# Substitutions in a minibinder against the DUF3293 domain-containing protein of Planctobacterium marinum

The target was the DUF3293 domain-containing protein from Planctobacterium marinum.

Target sequence: MKKNAEAQVFRLWKAYQDIKIHTASAKSLISATGFIISACNPRSQLCEQSFNRRKTQKLQRYLESNHIEFKLLLVGDVTFSWSEPSFLIFATESQARNLARIYQQNAVYQLKQGELWLVPVLLGQVTPTSMGPVSTFISGNS

Starting binder sequence: MKPYISKKENKEEMKELLRITVKKLKKLPKGSEEYKITKKAIKGIIDYLKSLANTPKEKEELKKFLKKIFKE

Co-folded model of the target and the binder:
């Protein structure tokens, strides 16, 4: 049981690293510092579009109401079998982790001057992992 | 110093992403794997834009924009 659950965690961790980031403005990411968060699919469980839309709207209203600057990103897998509306927020780690916990997110992405990191929030048994320059994850479709 | 990105600028950037992606789709061979992936991306971008439209006015503006984009 424990070994099977641990294997599932590592499989999820690897899957979170196999992504593409879609944006019209790649320049704003390549040297950015901040966090990429989503309100979609709590605990990586696929939810209906209407549920994810409502959660995304709620997160957007929160960011606007609290004057947290953000940029809209679309994150998905390489074949786009899934995608999630996401926000690059210019906020502290504490703020980003608190939001991720509220929206029951297993992990967040962190940008450190354009270096992309995967950072666990609800997901245990993993540690922050460097993914390399964010530029390699931005869709080449400009 | 953090860059300021207004709500209007964020929405316009997502609309621009849609324009670029639709333009790419039109250049791809129908039936190709890249064409299929690009169609899925377009659907994802549209859904994101819909999640950003909260008022009846915003929803109507989005509807008009989408008509324009797919009018060719």
């Amino acid at each position: 049981m424990k070994k099977n659950a641990e294997a599932q965690v590592f499989r999820l961790w690897k899957a979170y690293q196999d992504i593409k980031i879609h944006t019209a403005s790649a320049k704003s990411l390549i040297s950015a510092t901040g966090f990429i968060i989503s309100a979609c699919n709590p605990r990586s469980q696929l939810c209906e579009q209407s549920f994810n839309r409502r959660k995304t709207q709620k997160l957007q209203r929160y960011l606007e109401s609290n004057h947290i600057e953000f940029k809209l990103l679309l994150v998905g897998d390489v074949t786009f079998s899934w995608s999630e509306p996401s926000f690059l927020i210019f906020a502290t780690e504490s703020q980003a982790r608190n939001l991720a916990r509220i929206y029951q997110q297993n992990a967040v992405y962190q940008l450190k001057q354009g270096e992309l990191w995967l950072v666990p929030v609800l997901l245990g048994q993993v540690t922050p992992t460097s993914m390399g320059p964010v530029s390699t994850f931005i869709s080449g479709n400009s | 110093m953090k860059p300021y990105i207004s709500k209007k600028e964020n929405k316009e950037e997502m609309k621009e992403l849609l324009r670029i992606t639709v333009k790419k789709l039109k250049k791809l061979p129908k039936g190709s794997e890249e064409y299929k992936i690009t169609k899925k991306a377009i659907k994802g971008i549209i859904d994101y834009l819909k999640s950003l439209a909260n008022t009846p006015k915003e929803k109507e503006e989005l509807k008009k924009f989408l008509k324009k984009i797919f009018k060719e």

Nothing here rests on measurement; every structure and every effect on binding is a computed prediction.

## Binder helix 2 and the N-terminal loop

Mutant 1, D47→T/Y48→F, was predicted to be about equivalent to the incumbent (the best design so far, here the starting binder). Binder D47 had formed a hydrogen bond with target Q49 and a salt bridge with target R53, whereas T47 only grazed Q49. Binder F48 still lay against target L72, L73 and P85, but lost the tyrosine's contact with L74 and its hydrogen bond to the S86 backbone. These polar interactions therefore appeared dispensable. Neither substitution was kept.

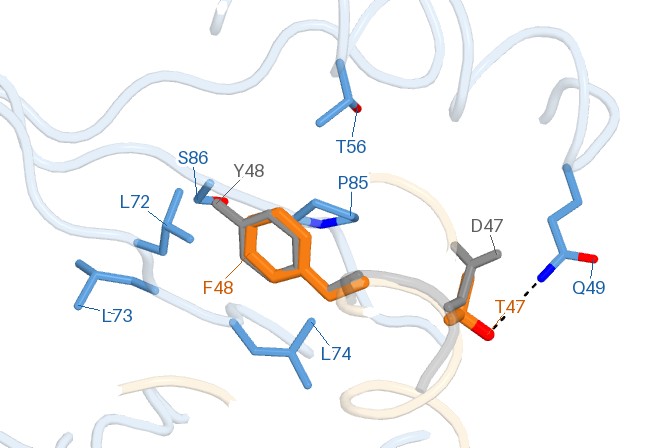
D47→T/Y48→F near target Q49, L72, L73, P85 and S86, with old side chains in gray, new ones in orange and target residues in blue. Each close-up shows one of several predicted models, with close polar atoms joined by dashes; the text goes by what most predictions agree on, which may be fewer bonds.

Mutant 2 carried P3→M, and modelled binding moved upward relative to the incumbent. Proline and methionine alike made only glancing contact with target E69 from the binder's N-terminal loop, so the contacts did not explain the gain. Removing proline may have let the loop settle differently. This mutant became the incumbent.

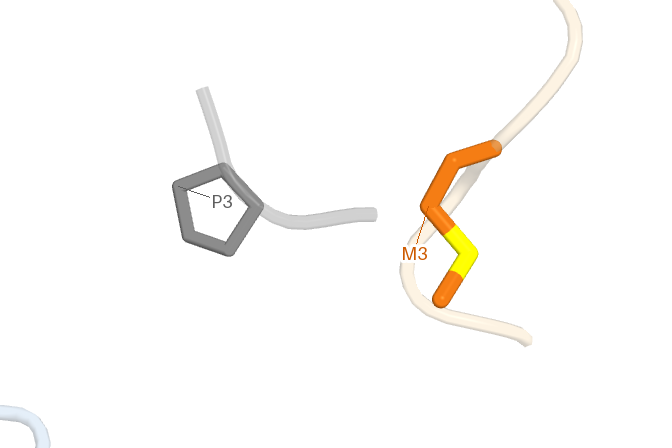
P3→M, with the old binder superposed on the new pose and no target residue near enough to be drawn.

Mutant 3, L17→P/Y48→F, bound far worse than the incumbent according to the prediction. Binder L17 had rested against target H22 and T23, but the mutant could not be placed reliably on the target. Since Y48→F had been tolerated in mutant 1, the likelier cause was the proline, which lacks a backbone amide hydrogen and could have distorted helix 1.

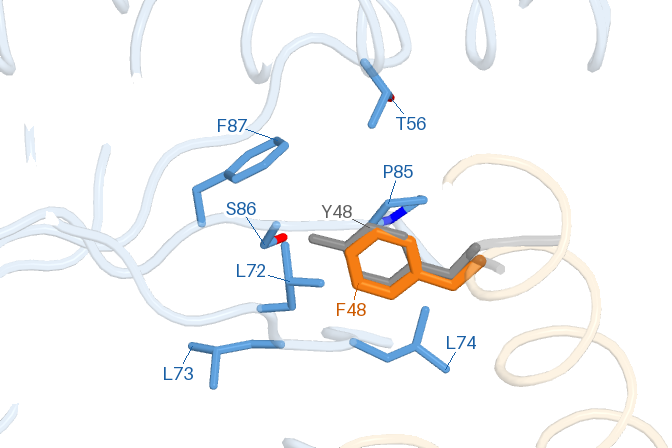
Y48→F among target L72, L73, L74, P85 and S86.

## The binder helices along the target's strands

With N10→F/A53→V installed, mutant 4 was expected to be a greatly inferior binder. Binder N10 had hydrogen-bonded to the backbone of target F70 and L72, while binder A53 had merely brushed target Q57. No trustworthy arrangement of the new complex emerged. A phenyl ring cannot hydrogen-bond to a strand's backbone as an amide does, which made position 10 the more plausible source of the loss, although it was not tested alone.

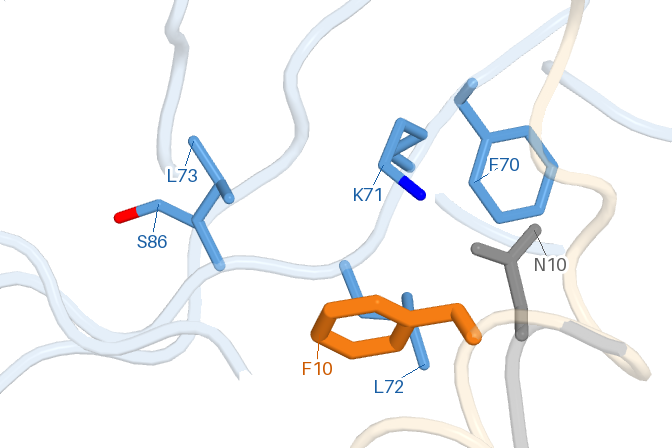
N10→F, superposed on the earlier design's pose, beside target F70, K71 and L72.

Mutant 5, A41→V/Y48→V, was computed to be tighter than the incumbent. Binder V41 kept the alanine's contact with target F80 and also reached target H22. Binder V48 touched only target P85, giving up the tyrosine's contacts with L72, L73, L74 and the S86 backbone, while binder M14 now met target L73. A fuller nonpolar fit at position 41 may have helped, as may reduced bulk at position 48. Both substitutions were carried forward.

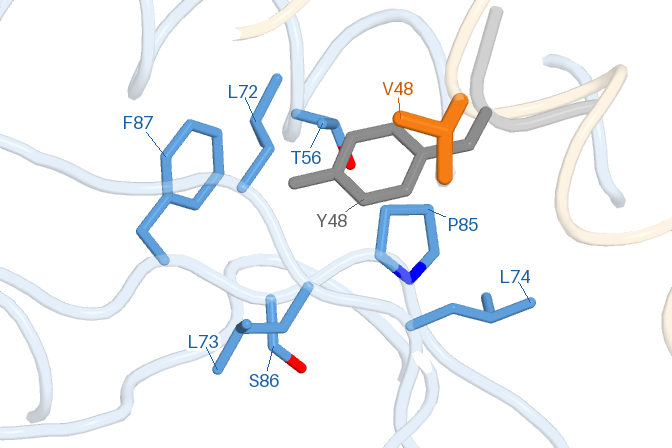
Y48→V with target L72, L73, L74, P85 and S86.

In mutant 6 the change was V48→I/S51→T, and the predicted hold on the target became tighter. Binder I48 reached target L74 as well as P85. Binder S51 had only skimmed the target helix, whereas T51 settled against its R53, T56 and Q57 and made a backbone hydrogen bond to Q57. Binder M14 lost its contact with target L73. Each substitution added a single carbon, and together they plausibly filled small gaps at the interface. This mutant became the incumbent.

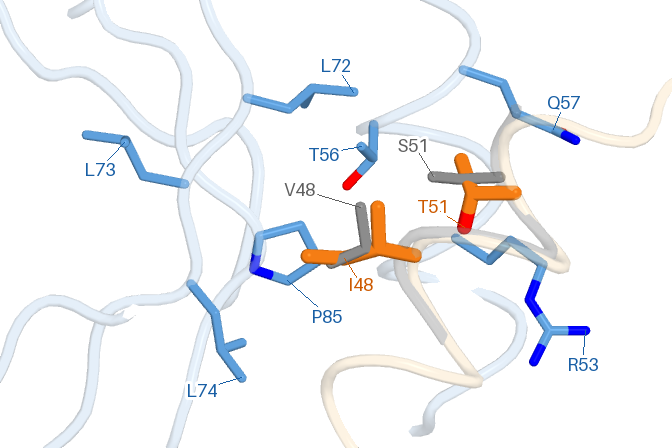
V48→I/S51→T facing target R53, T56, Q57, L74 and P85.

Mutant 7, V41→W/T51→Q, was predicted to be much weaker than the incumbent. Binder W41 retained target H22 and F80 and extended to S139, and binder T21 and I45 gained contacts with target H22. Binder Q51 stayed against target T56 and Q57 but left R53. The added contacts thus brought no net benefit, perhaps because one or both side chains were too large for helix 2 to seat well.

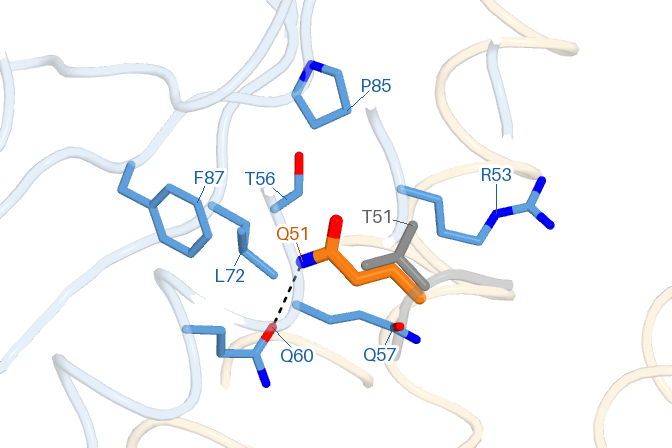
T51→Q beside target R53, T56, Q57 and Q60.

After N10→I/T51→L in mutant 8, modelled binding fell steeply relative to the incumbent. Binder I10 still touched target F70 and L72, but no longer hydrogen-bonded to their backbone or met K71. Binder L51, like the glutamine before it, lost target R53, and binder D47 lost its polar links to target Q49 and R53. Covering backbone polar groups without offering them a partner was a likely cost, though the longer residue at position 51 may have shared the blame.

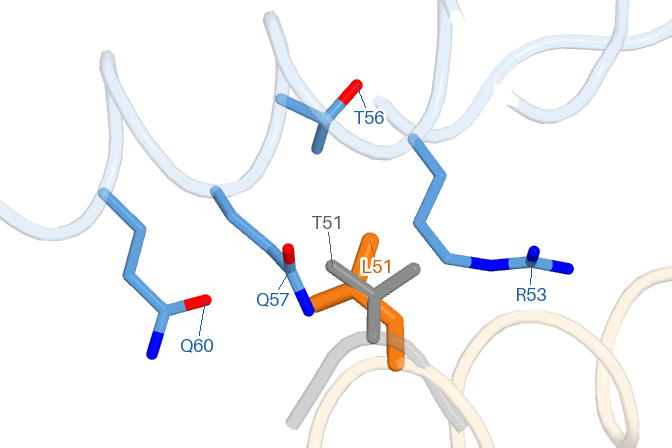
T51→L with target R53, T56, Q57 and Q60.

## Polar contacts and the flanking loops

Mutant 9, M3→R/E13→Q, bound about as well as the incumbent according to the prediction. Binder R3 lacked even the methionine's faint contact with target E69. At binder position 13, the salt bridge to target K71 became a hydrogen bond, suggesting that a neutral polar partner could serve this lysine. The incumbent was retained.

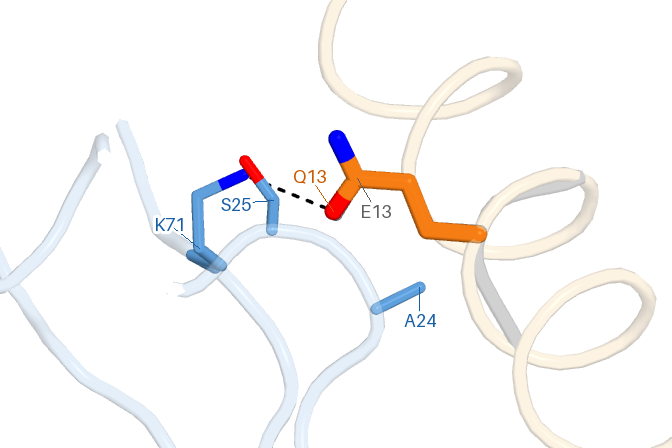
E13→Q near target A24, S25 and K71.

With S6→T/D47→Y installed, mutant 10 was expected to be a roughly equivalent binder. Neither residue at binder position 6 engaged the target consistently. Binder Y47 exchanged the aspartate's salt bridge for hydrogen bonds to the backbone of target Q49 and R53, and lay against those residues and P85. Binder T51 also gained a hydrogen bond to target R53. The new interactions apparently did no more than replace the old, and the pair was not adopted.

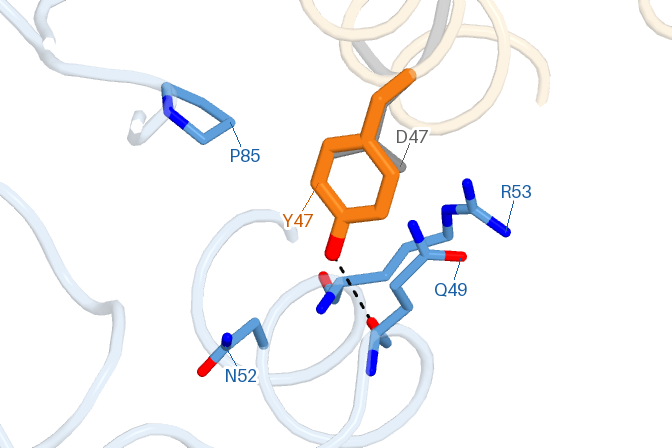
D47→Y among target Q49, N52, R53 and P85.

Mutant 11, N10→D/I48→V, was computed to be looser than the incumbent. Binder D10 touched target K71 and L72 but lost the hydrogen bonds to the F70 and L72 backbone. Aspartate matches asparagine in size, yet lacks the amide NH2 that can donate to a backbone carbonyl. Binder V48 gave up target L74, while binder M14 regained target L73. Because the valine also undid part of mutant 6, either substitution could have contributed.

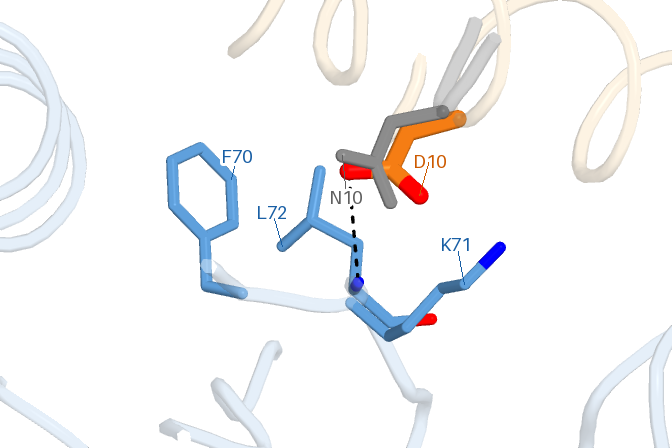
N10→D beside target F70, K71 and L72.

In mutant 12 the change was I5→L, and the predicted hold became neither noticeably tighter nor looser. Binder I5 had leaned on target K71, whereas L5 found no lasting contact. That loop contact therefore seemed to contribute little. Isoleucine stayed in place.

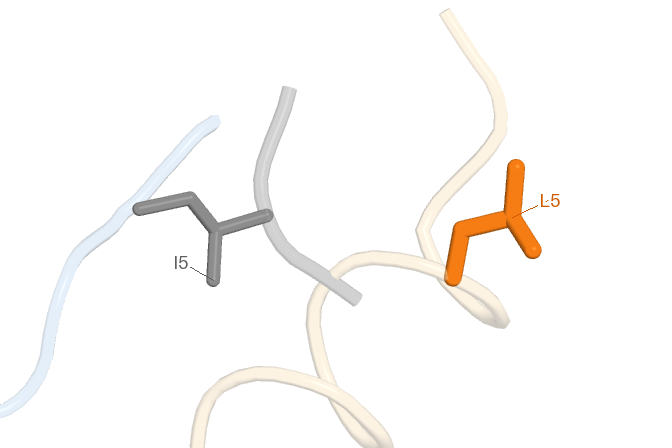
I5→L, with the old binder superposed on the new pose and no target residue within drawing range.

Mutant 13, E13→Q/K40→N, was predicted to be weaker than the incumbent. This time binder Q13 replaced the salt bridge with only marginal contacts to target A24, S25 and K71, and binder E16 parted from target A24. Binder N40 still met target F80 and added a hydrogen bond to the T79 backbone. The tolerance of E13→Q in mutant 9 pointed toward the loss of lysine at position 40, but Q13 behaved differently here, so the combination may have been responsible.

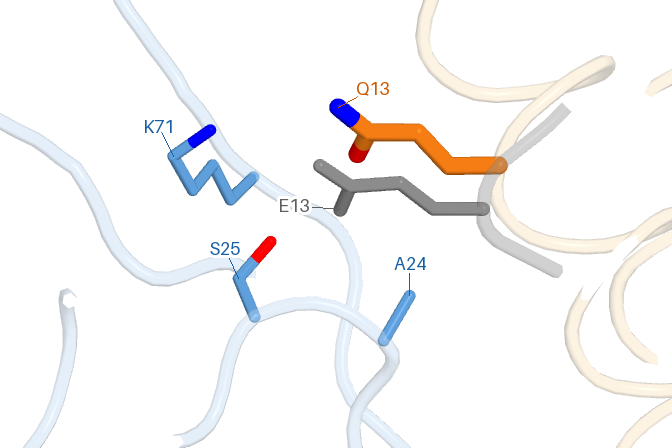
E13→Q with target A24, S25 and K71.

After I37→Q in mutant 14, modelled binding moved downward relative to the incumbent. Both binder side chains lay against target T79, so no lost contact accounted for the decline. As this was a lone substitution, a reasonable inference was that the target loop around T79 suited a branched hydrophobic neighbor better than a flexible amide, which is costly to remove from water.

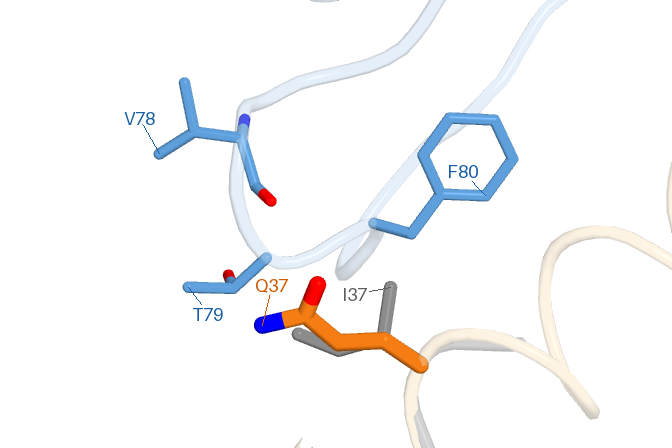
I37→Q next to target V78, T79 and F80.

Mutant 15, D47→Y/N54→R, bound much like the incumbent according to the prediction. Binder Y47 and T51 repeated the interactions seen in mutant 10. Binder R54 traded the asparagine's hydrogen bond to target Q57 for a salt bridge with target E64, and binder I5 gained a backbone hydrogen bond to target E69. Extra polar links again brought no evident advantage, possibly because water competes for such groups. Neither substitution was carried forward.

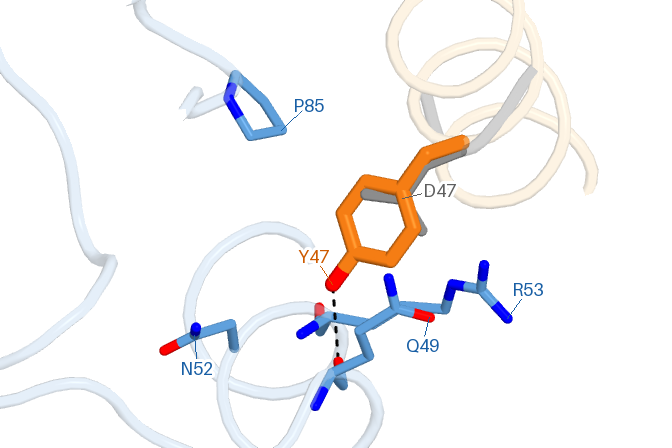
D47→Y beside target Q49, N52, R53 and P85.

## The surfaces around target F70, F80 and A24

With N10→Q/K40→W installed, mutant 16 was expected to be a far poorer binder than the incumbent. Binder Q10 preserved the hydrogen bonds to the backbone of target F70 and L72 but lost touch with K71. Binder W40 met target F80 as the lysine had, and binder E16 lost target A24. These modest differences did not explain so large a drop. The longer amide may have displaced helix 1, or the tryptophan may have fitted poorly.

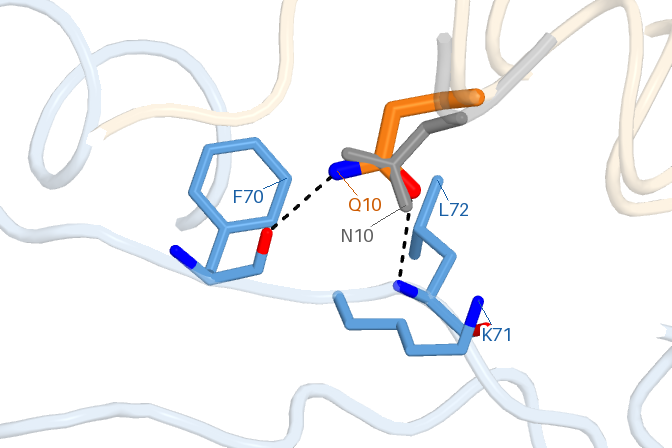
N10→Q alongside target F70, K71 and L72.

Mutant 17, Y4→R/V41→F, was computed to be much looser than the incumbent. Binder R4 touched target E69 without the backbone hydrogen bond that Y4 had made. Binder F41 reached target L74 in addition to H22 and F80, and binder M3 and M14 picked up target F90 and L73, respectively. As in mutant 7, an aromatic residue at position 41 accompanied added contacts and a large predicted loss. This suggested a size limit there, although neither mutant isolated it.

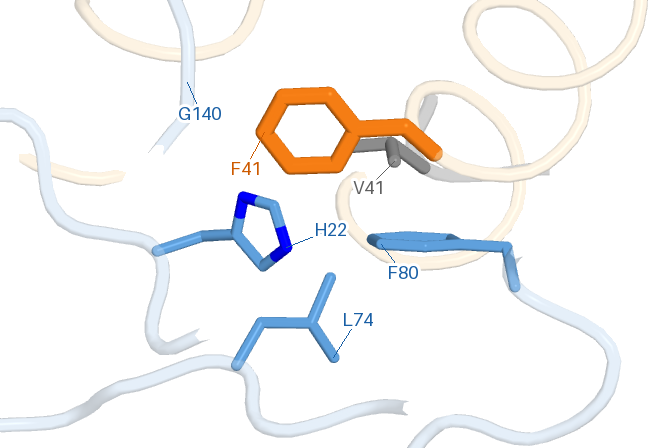
V41→F among target H22, L74, F80 and G140.

In mutant 18 the change was I20→R, and the predicted hold on the target was essentially unaltered. Binder I20 had made no persistent contact, while R20 reached the backbone of target A24 with a hydrogen bond. The cost of ordering a long, flexible side chain may have offset that bond. The substitution was not kept.

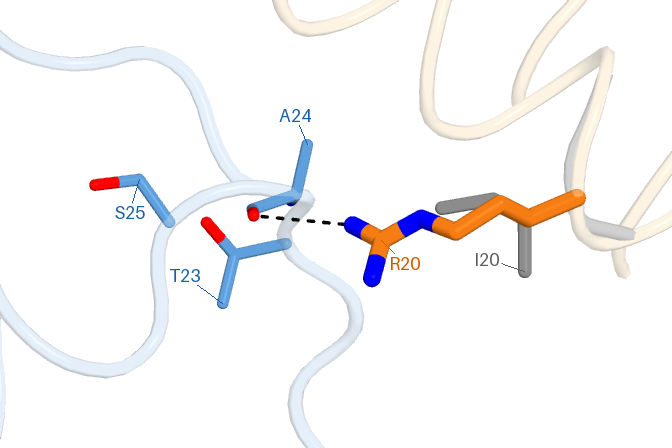
I20→R near target T23, A24 and S25.

## The interface as a whole

The best design overall was mutant 6, which differed from the start by P3→M/A41→V/Y48→I/S51→T. It was predicted to bind far better than the starting binder, and its interface was modelled with confidence.

Final binder sequence: MKMYISKKENKEEMKELLRITVKKLKKLPKGSEEYKITKKVIKGIIDILKTLANTPKEKEELKKFLKKIFKE

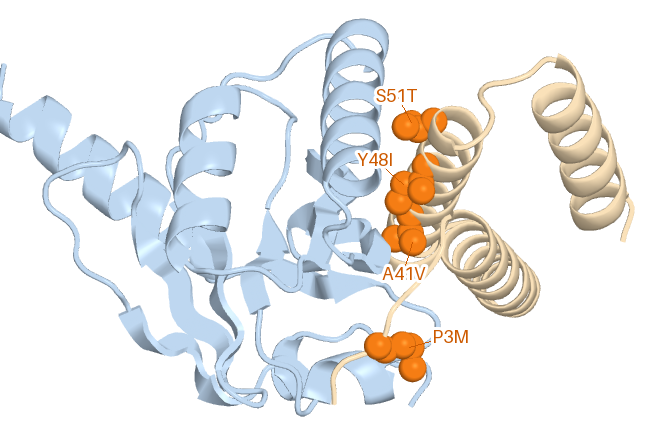
The whole final complex, with the target in pale blue, the binder in pale orange and side chains that differ from the start as orange spheres.

On binder helix 1, the predictions favored asparagine at position 10, a short amide able to hydrogen-bond to the backbone of target F70 and L72. Every mutant that replaced it fared worse, though each carried a second substitution. The best design also kept nonpolar M14 against target L72, L17 against target H22 to A24, and a polar partner for target K71 at position 13.

On binder helix 2, the predictions favored compact, branched side chains: isoleucine at 37 against target T79, valine at 41 against target H22 and F80, isoleucine at 48 against target L74 and P85, and threonine at 51 against target R53, T56 and Q57. Only position 37 among these was tested alone. Lysine appeared preferable at binder position 40, beside target F80. In the binder's N-terminal loop, methionine was favored over proline at position 3, where arginine also seemed acceptable. Binder positions 5, 6, 20, 47 and 54 tolerated the substitutions tried, with no predicted gain from added polar links.

The binder features to avoid, judging from the mutants with weaker predicted binding, were any replacement of N10 or K40, proline within helix 1, glutamine at 37, aromatic bulk at 41 and longer side chains at 51. Overall, the predictions favored a close fit of modestly sized residues over larger ones that simply touched more of the target.